Mutations in an antibody Fv directed at an XRE family transcriptional regulator

Target, an XRE family transcriptional regulator (possibly one domain of it): MENVQLASRIRAFRKLKGLTQQELAAGTGISLAILGTIERGNRKVSEQELERIASVLNISVEEMQGK

Starting Fv, numbered sequentially along its heavy (H:) and light (L:) chains: VH: EVQLVQSGAEVKKPGSSVKVSCKASGYTFNRYFLSWVRQAPGQGLEWMGEILPVVGKAYYAQKFQGRVTITADESTSTAYMELSSLRSEDTAVYYCARMNFNGKNGVTYWGQGTLVTVSS VL: NFMLTQPHSVSESPGKTVTISCTRSSGSIKYGSFQWYQQRPGSAPTTVIYRNNNRPSGVPDRFSGSIDSSSNSASLTISGLKTEDEADYYCQSFDVGTASWVFGGGTKLTVL

All structures and binding outcomes described here come from computation, and none has been measured.

1. The mutation H:N102W ranks far worse than the starting design, which remains the incumbent. H:Asn102, in CDR-H3, rests against target Glu51 and Val61 and hydrogen-bonds to the backbone of target Ile59 and Val61. With tryptophan there, the complex has no reliable predicted arrangement. A small amide can both donate and accept hydrogen bonds close to a main chain, and the bulky indole probably cannot reproduce that fit.

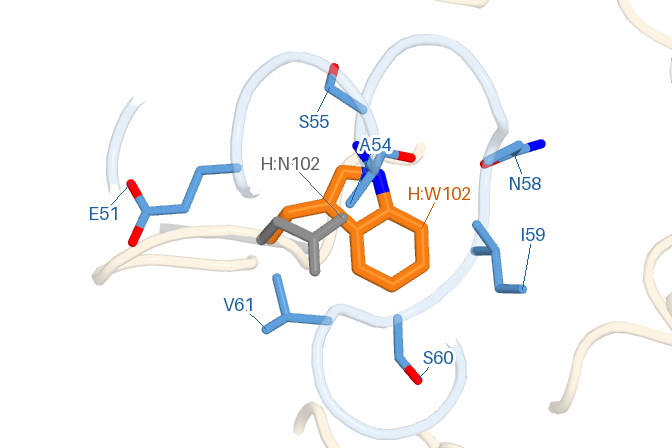
H:N102W near target Glu51, Ile59 and Val61, with the old side chain in gray, the new one in orange and target residues in blue. In every panel, a dashed line is a polar contact in that particular model; the text counts only contacts that most of the models share.

2. This round combines H:N100T, H:N102T and L:Y31R, and the predicted effect is strongly negative. In the incumbent, H:Asn100 of CDR-H3 hydrogen-bonds to target Ser55, while L:Tyr31 of CDR-L1 lies against target Glu63, Gly66 and Lys67. The variant cannot be placed with confidence. Threonine may be too short to replace either asparagine's hydrogen bonds, but the three effects cannot be separated.

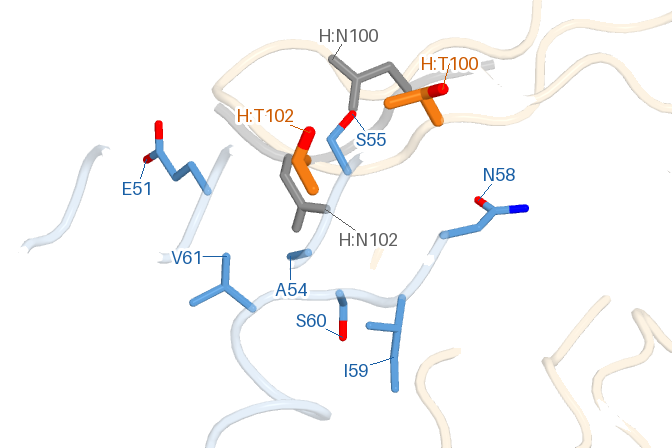
H:N100T and H:N102T beside target Ser55, Ile59 and Val61.

3. L:R51G is predicted to be very harmful. L:Arg51, in CDR-L2, touches target Ser60 and forms a salt bridge with target Glu62. Glycine has no side chain to supply either contact, and no dependable binding geometry emerges. Losing a positive charge beside this acidic part of the target may matter, as may the extra flexibility that glycine gives a loop.

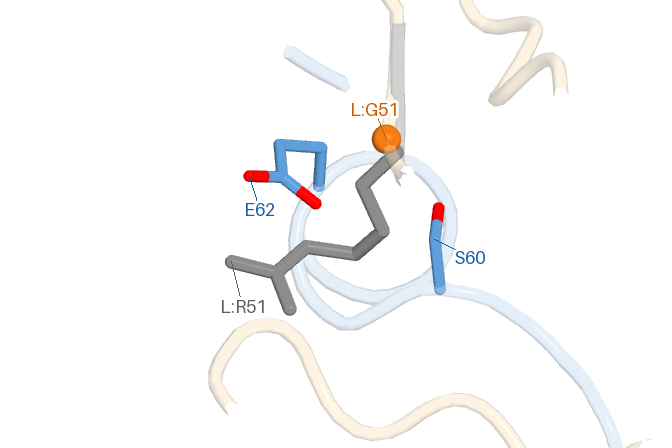
L:R51G with target Ser60 and Glu62.

4. Together, H:R31M, H:V55I and H:N102R come out far behind in the prediction. H:Arg31 of CDR-H1 only grazes the target from Ala26 to Gly29, and H:Val55 of CDR-H2 leans on target Glu23. The variant's placement is too uncertain to assign new contacts. A long, charged arginine seems ill suited to the close backbone bonding of H:Asn102, although either companion mutation could contribute.

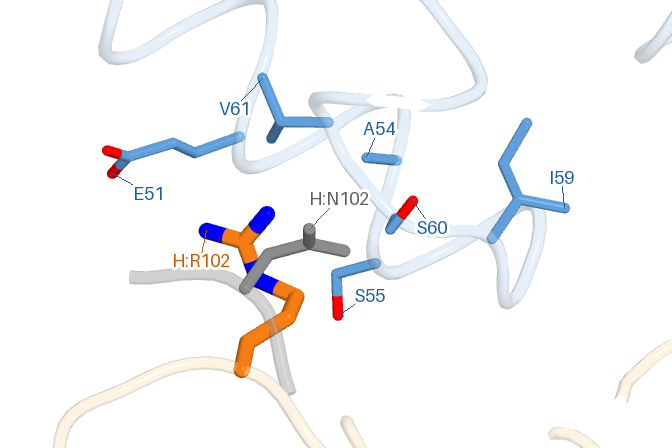
H:N102R among target Glu51, Ile59, Ser60 and Val61.

5. H:F101L ranks better and becomes the incumbent. H:Phe101, between the two CDR-H3 asparagines, has no consistent contact with the target, whereas leucine settles against target Asn58 and Ile59. The smaller, more flexible side chain plausibly fits this loop better than a rigid ring. Elsewhere, H:Arg31 gains a hydrogen bond to the backbone of target Ala26, and L:Tyr31 meets target Glu62 and bonds through its own backbone to target Ser60. In exchange, L:Val96 leaves target Leu16, L:Trp101 leaves target Asn58, and the L:Arg51 salt bridge disappears, suggesting that this bridge alone does not explain round 3.

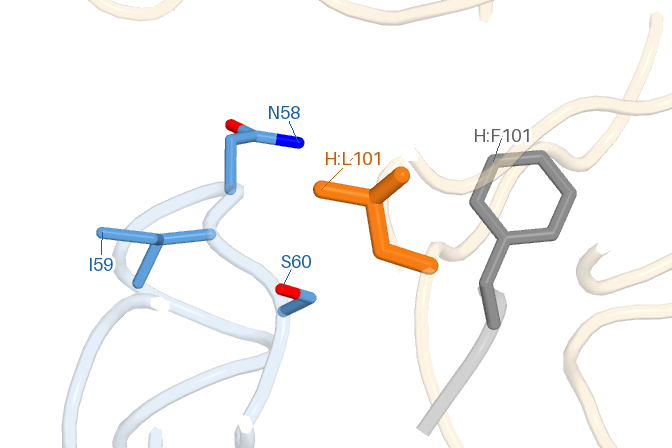
H:F101L next to target Asn58, Ile59 and Ser60.

6. For H:K57Y, H:L101H and L:Y31H, the predicted effect is strongly negative. H:Lys57, in CDR-H2, bonds to the backbone of target Gly18 and pairs with target Glu23; the uncharged tyrosine merely brushes target Lys17. H:His101 holds no steady contact. L:His31 keeps target Gly66 and Lys67 but gives up Ser60, Glu62 and Glu63. The whole Fv shifts, with L:Phe94 moving from target Asn58 to Lys17. Contacts thin at all three mutated sites, so no single cause stands out.

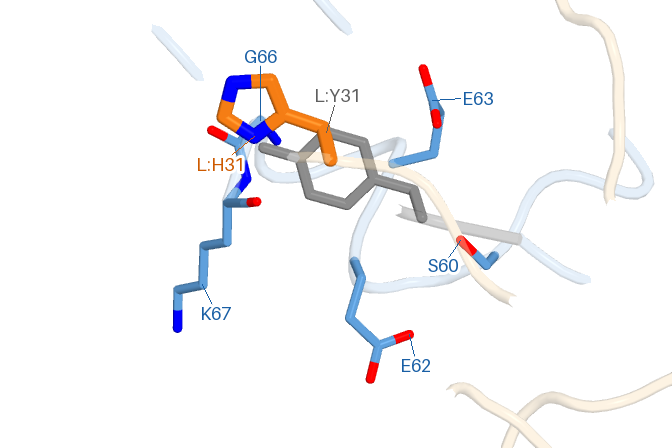
L:Y31H with target Ser60, Glu62, Glu63, Gly66 and Lys67.

7. The set H:V54N, H:K57H and H:N102Y ranks far worse than the incumbent. It puts a polar amide where H:Val54 of CDR-H2 meets target Ala26, trades the lysine for a shorter, mostly neutral side chain, and replaces the backbone-bonding asparagine with a large ring. Any of these could be disruptive, and the prediction offers no trustworthy complex in which to distinguish them.

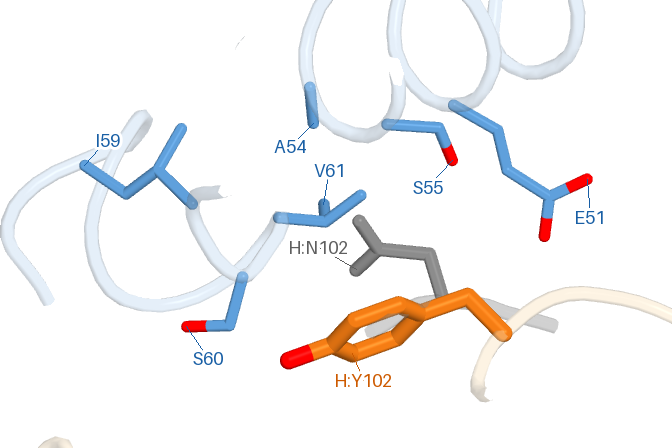
H:N102Y, overlaid on the earlier design's pose, near target Glu51, Ile59 and Val61.

8. H:V54I, H:Y59F and H:L101V are jointly predicted to be very harmful. H:Ile54 only skims target Ala26 and Gly27. In the same loop, H:Phe59 still lies against target Lys17 but lacks the hydroxyl with which tyrosine bonds to that residue's backbone. H:Val101 touches target Ser60 instead of Asn58 and Ile59, and L:Tyr31 loses several interactions. Each mutation looks conservative, yet each alters a specific contact.

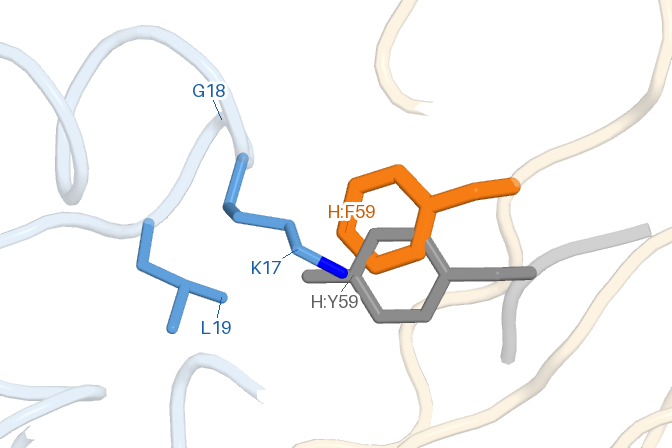
H:Y59F beside target Lys17, Gly18 and Leu19.

9. With H:V55H, H:K57L and L:Y31R, the design comes out far behind in the prediction. No convincing bound arrangement is found. The two heavy-chain mutations replace residues that meet target Glu23, and leucine can provide neither the lysine's salt bridge nor its side-chain hydrogen bond. Arginine might seem a match for target Glu62 and Glu63, but its own effect is hidden within the group.

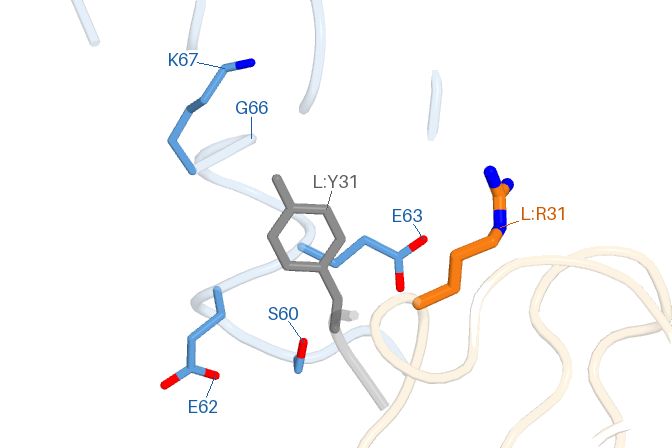
L:Y31R, superimposed on the earlier design's pose, with target Glu62, Glu63, Gly66 and Lys67.

10. H:V54I alone ranks far worse. Valine sits against target Ala26, while isoleucine makes only glancing contact with Ala26 and Gly27. A few contacts appear elsewhere, including H:Lys57 with target Leu19, but H:Phe33 leaves target Lys17 and H:Asn100 loses its bond to target Ser55. The likely reading is that this site has little spare room, so one extra carbon unsettles the surrounding interface. This mutation could by itself account for round 8.

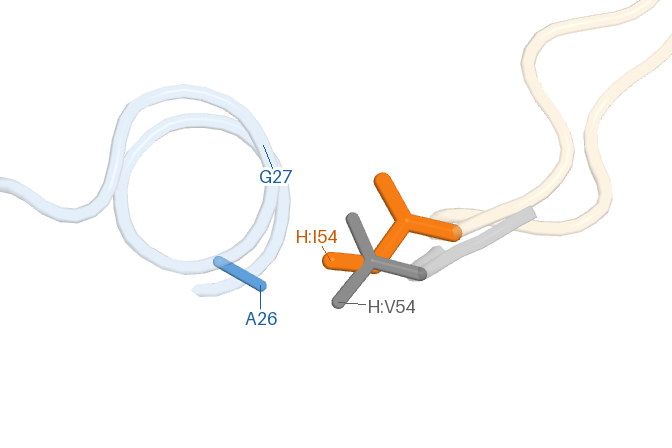
H:V54I facing target Ala26 and Gly27.

11. The predicted effect of H:N100T on its own is negative. The asparagine's hydrogen bond to target Ser55 goes, and threonine finds no lasting partner, probably because its hydroxyl has a shorter reach. New packing elsewhere, such as H:Leu52 against target Val56, comes with the loss of two hydrogen bonds gained in round 5. The setback is smaller than in round 2, although the incumbent also differs.

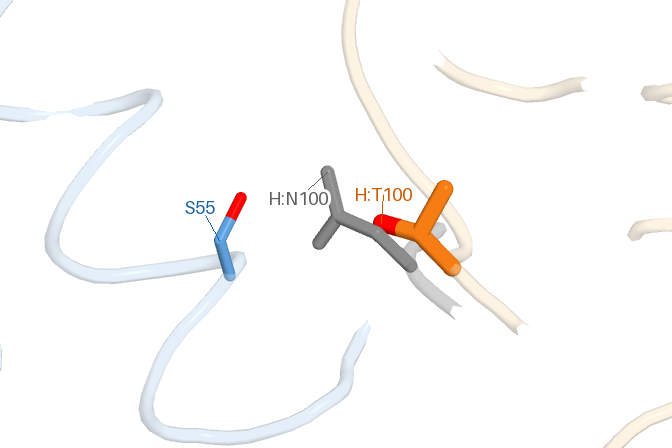
H:N100T alongside target Ser55.

12. The combination of H:F33H, L:Y31V and L:V96I comes out ahead in the prediction, and all three join H:F101L in the incumbent. In CDR-H1, H:His33 keeps the phenylalanine's contacts with target Lys17 and Val56, drops Asn58, and adds a hydrogen bond to the Val56 backbone. In CDR-L3, where valine reaches only target Phe13, L:Ile96 also covers Leu16, Lys17 and Ile59. L:Val31 scarcely reaches target Glu63, so the tyrosine's broad contacts appear dispensable in this setting. H:Asn102 also gains a bond to target Ser55, while H:Leu101 leaves target Asn58. The polar ring and the fuller hydrophobic contact are both plausible benefits, but neither is tested alone.

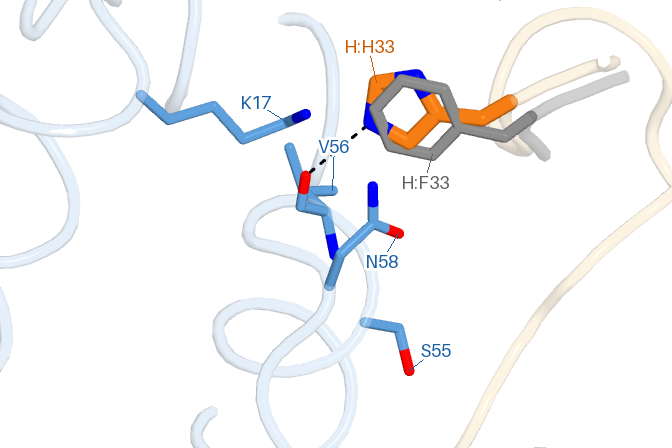
H:F33H with target Lys17, Val56 and Asn58.

13. H:N102D is predicted to be harmful. The incumbent's asparagine bonds to target Ser55 and to the backbone of Ile59 and Val61, while nestling against Ser60 and Val61. Aspartate contacts only target Glu51. It has almost the same shape, but its side chain cannot donate hydrogen bonds and brings a negative charge near a glutamate. With the earlier replacements, this suggests that the position needs both the size and the chemistry of asparagine.

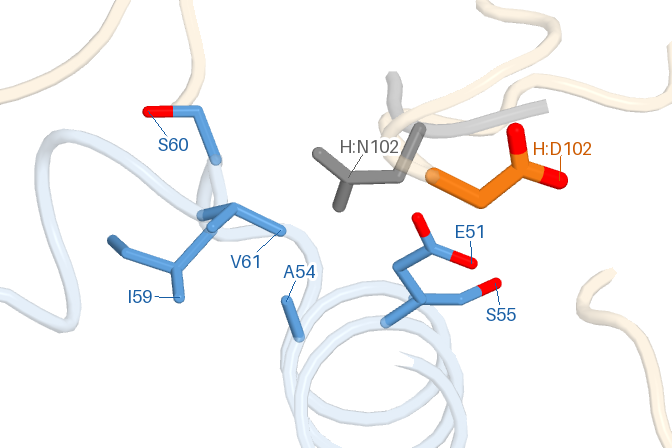
H:N102D among target Glu51, Ser55, Ile59 and Val61.

14. The mutation L:S33Y ranks worse than the incumbent. This CDR-L1 serine lies at the edge of contact with target Ser60 and Glu63, and tyrosine presses against Ser60 and Glu62. H:Leu101 regains target Asn58, but L:Trp101 loses it, and both H:Asn102 and L:Arg51 lose target Ser60. The large ring may be winning its contacts by displacing residues that already serve this surface.

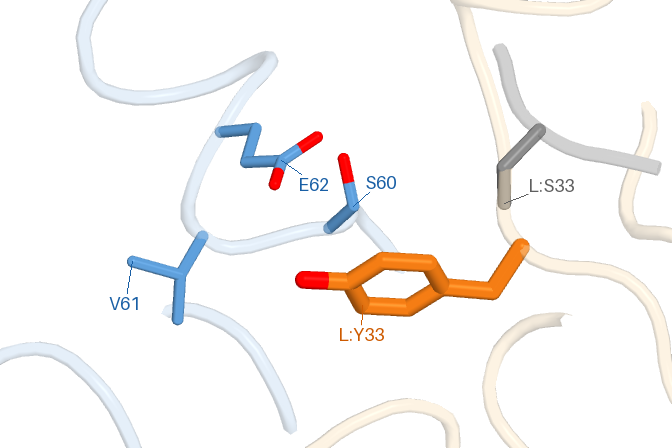
L:S33Y near target Ser60, Val61 and Glu62.

15. H:R31I, H:Y59D and L:G32I together have a strongly negative predicted effect. H:Ile31 stays peripheral, like the arginine. H:Asp59 hardly reaches target Lys17 despite their opposite charges, surrendering the tyrosine's packing and backbone hydrogen bond. In CDR-L1, L:Ile32 rests on target Glu63, and the bond from the glycine's backbone to that glutamate passes to L:Ser33. H:Asn102 also loses its bond to target Ser55 and its packing against Val61. Removing the tyrosine is a reasonable suspect, though not an isolated one.

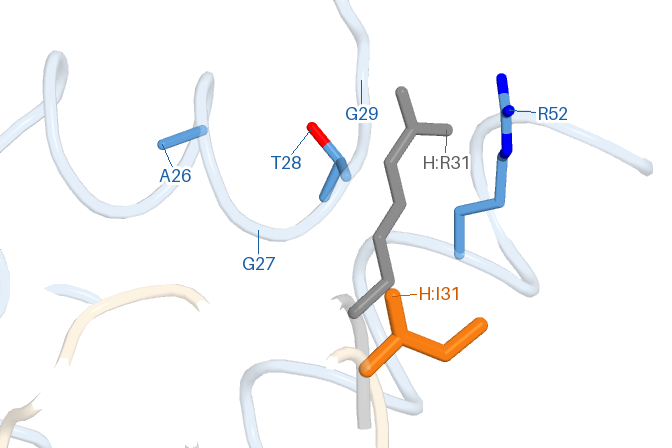
H:R31I with target Ala26 to Gly29 and Arg52.

16. A variant carrying L:G32E, L:F94Y and L:A99V comes out behind in the prediction. L:Glu32 places a negative charge near target Glu63, where glycine offers a backbone hydrogen bond. In CDR-L3, L:Tyr94 keeps target Asn58 and adds a bond to target Lys17, which L:Val99, unlike alanine, also touches. However, H:His33, H:Lys57 and H:Asn102 each lose a hydrogen bond. Charge repulsion, crowding around target Lys17, or both may outweigh the additions.

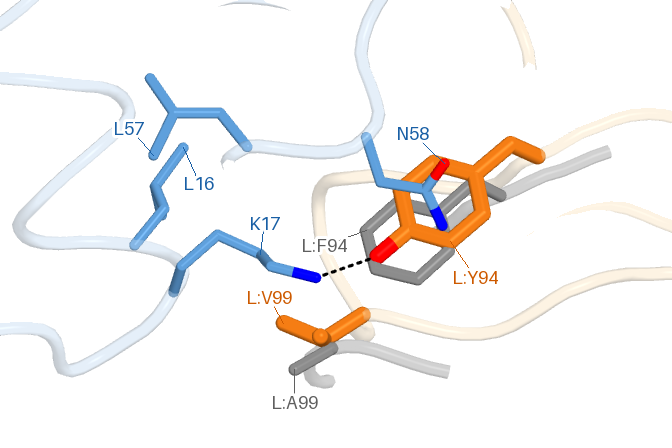
L:F94Y and L:A99V beside target Leu16, Lys17, Leu57 and Asn58.

The best design is the incumbent from round 12, carrying H:F33H, H:F101L, L:Y31V and L:V96I. It ranks far better than the start, and its interface is predicted with confidence.

Final Fv: VH: EVQLVQSGAEVKKPGSSVKVSCKASGYTFNRYHLSWVRQAPGQGLEWMGEILPVVGKAYYAQKFQGRVTITADESTSTAYMELSSLRSEDTAVYYCARMNLNGKNGVTYWGQGTLVTVSS VL: NFMLTQPHSVSESPGKTVTISCTRSSGSIKVGSFQWYQQRPGSAPTTVIYRNNNRPSGVPDRFSGSIDSSSNSASLTISGLKTEDEADYYCQSFDIGTASWVFGGGTKLTVL

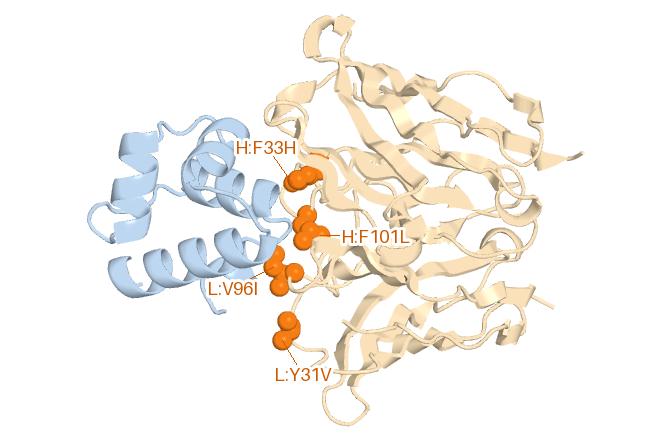
The whole final complex, with the target in pale blue, the Fv in pale orange and side chains that differ from the start as orange spheres.

The predictions favor a binder that meets the target's Ser55 to Val61 segment with compact side chains and hydrogen bonds, several of them to backbone. Neutral amides suit H:Asn100 and H:Asn102, with the aliphatic H:Leu101 between them against target Ile59. A small polar ring at H:His33 bonds to target Val56, and the aromatic L:Phe94 and L:Trp101 lie against target Asn58.

Around target Lys17, the favored design keeps the ring and hydroxyl of H:Tyr59 and the acidic H:Glu50, never varied here, which forms a salt bridge with that lysine and bonds to target Asn58. Hydrophobic L:Ile96 covers target Phe13 and Leu16. Nearby, the predictions prefer the small H:Val54 at target Ala26, and they retain the long, basic H:Lys57 at target Gly18 and L:Arg51 at target Ser60.

They disfavor bulk or charge in place of H:Asn102, enlarging H:Val54, stripping away L:Arg51 and putting a large ring at L:Ser33. Less certainly, they argue against an acid beside target Glu63. Added contacts appear to be a poor trade when they cost the established hydrogen bonds and packing.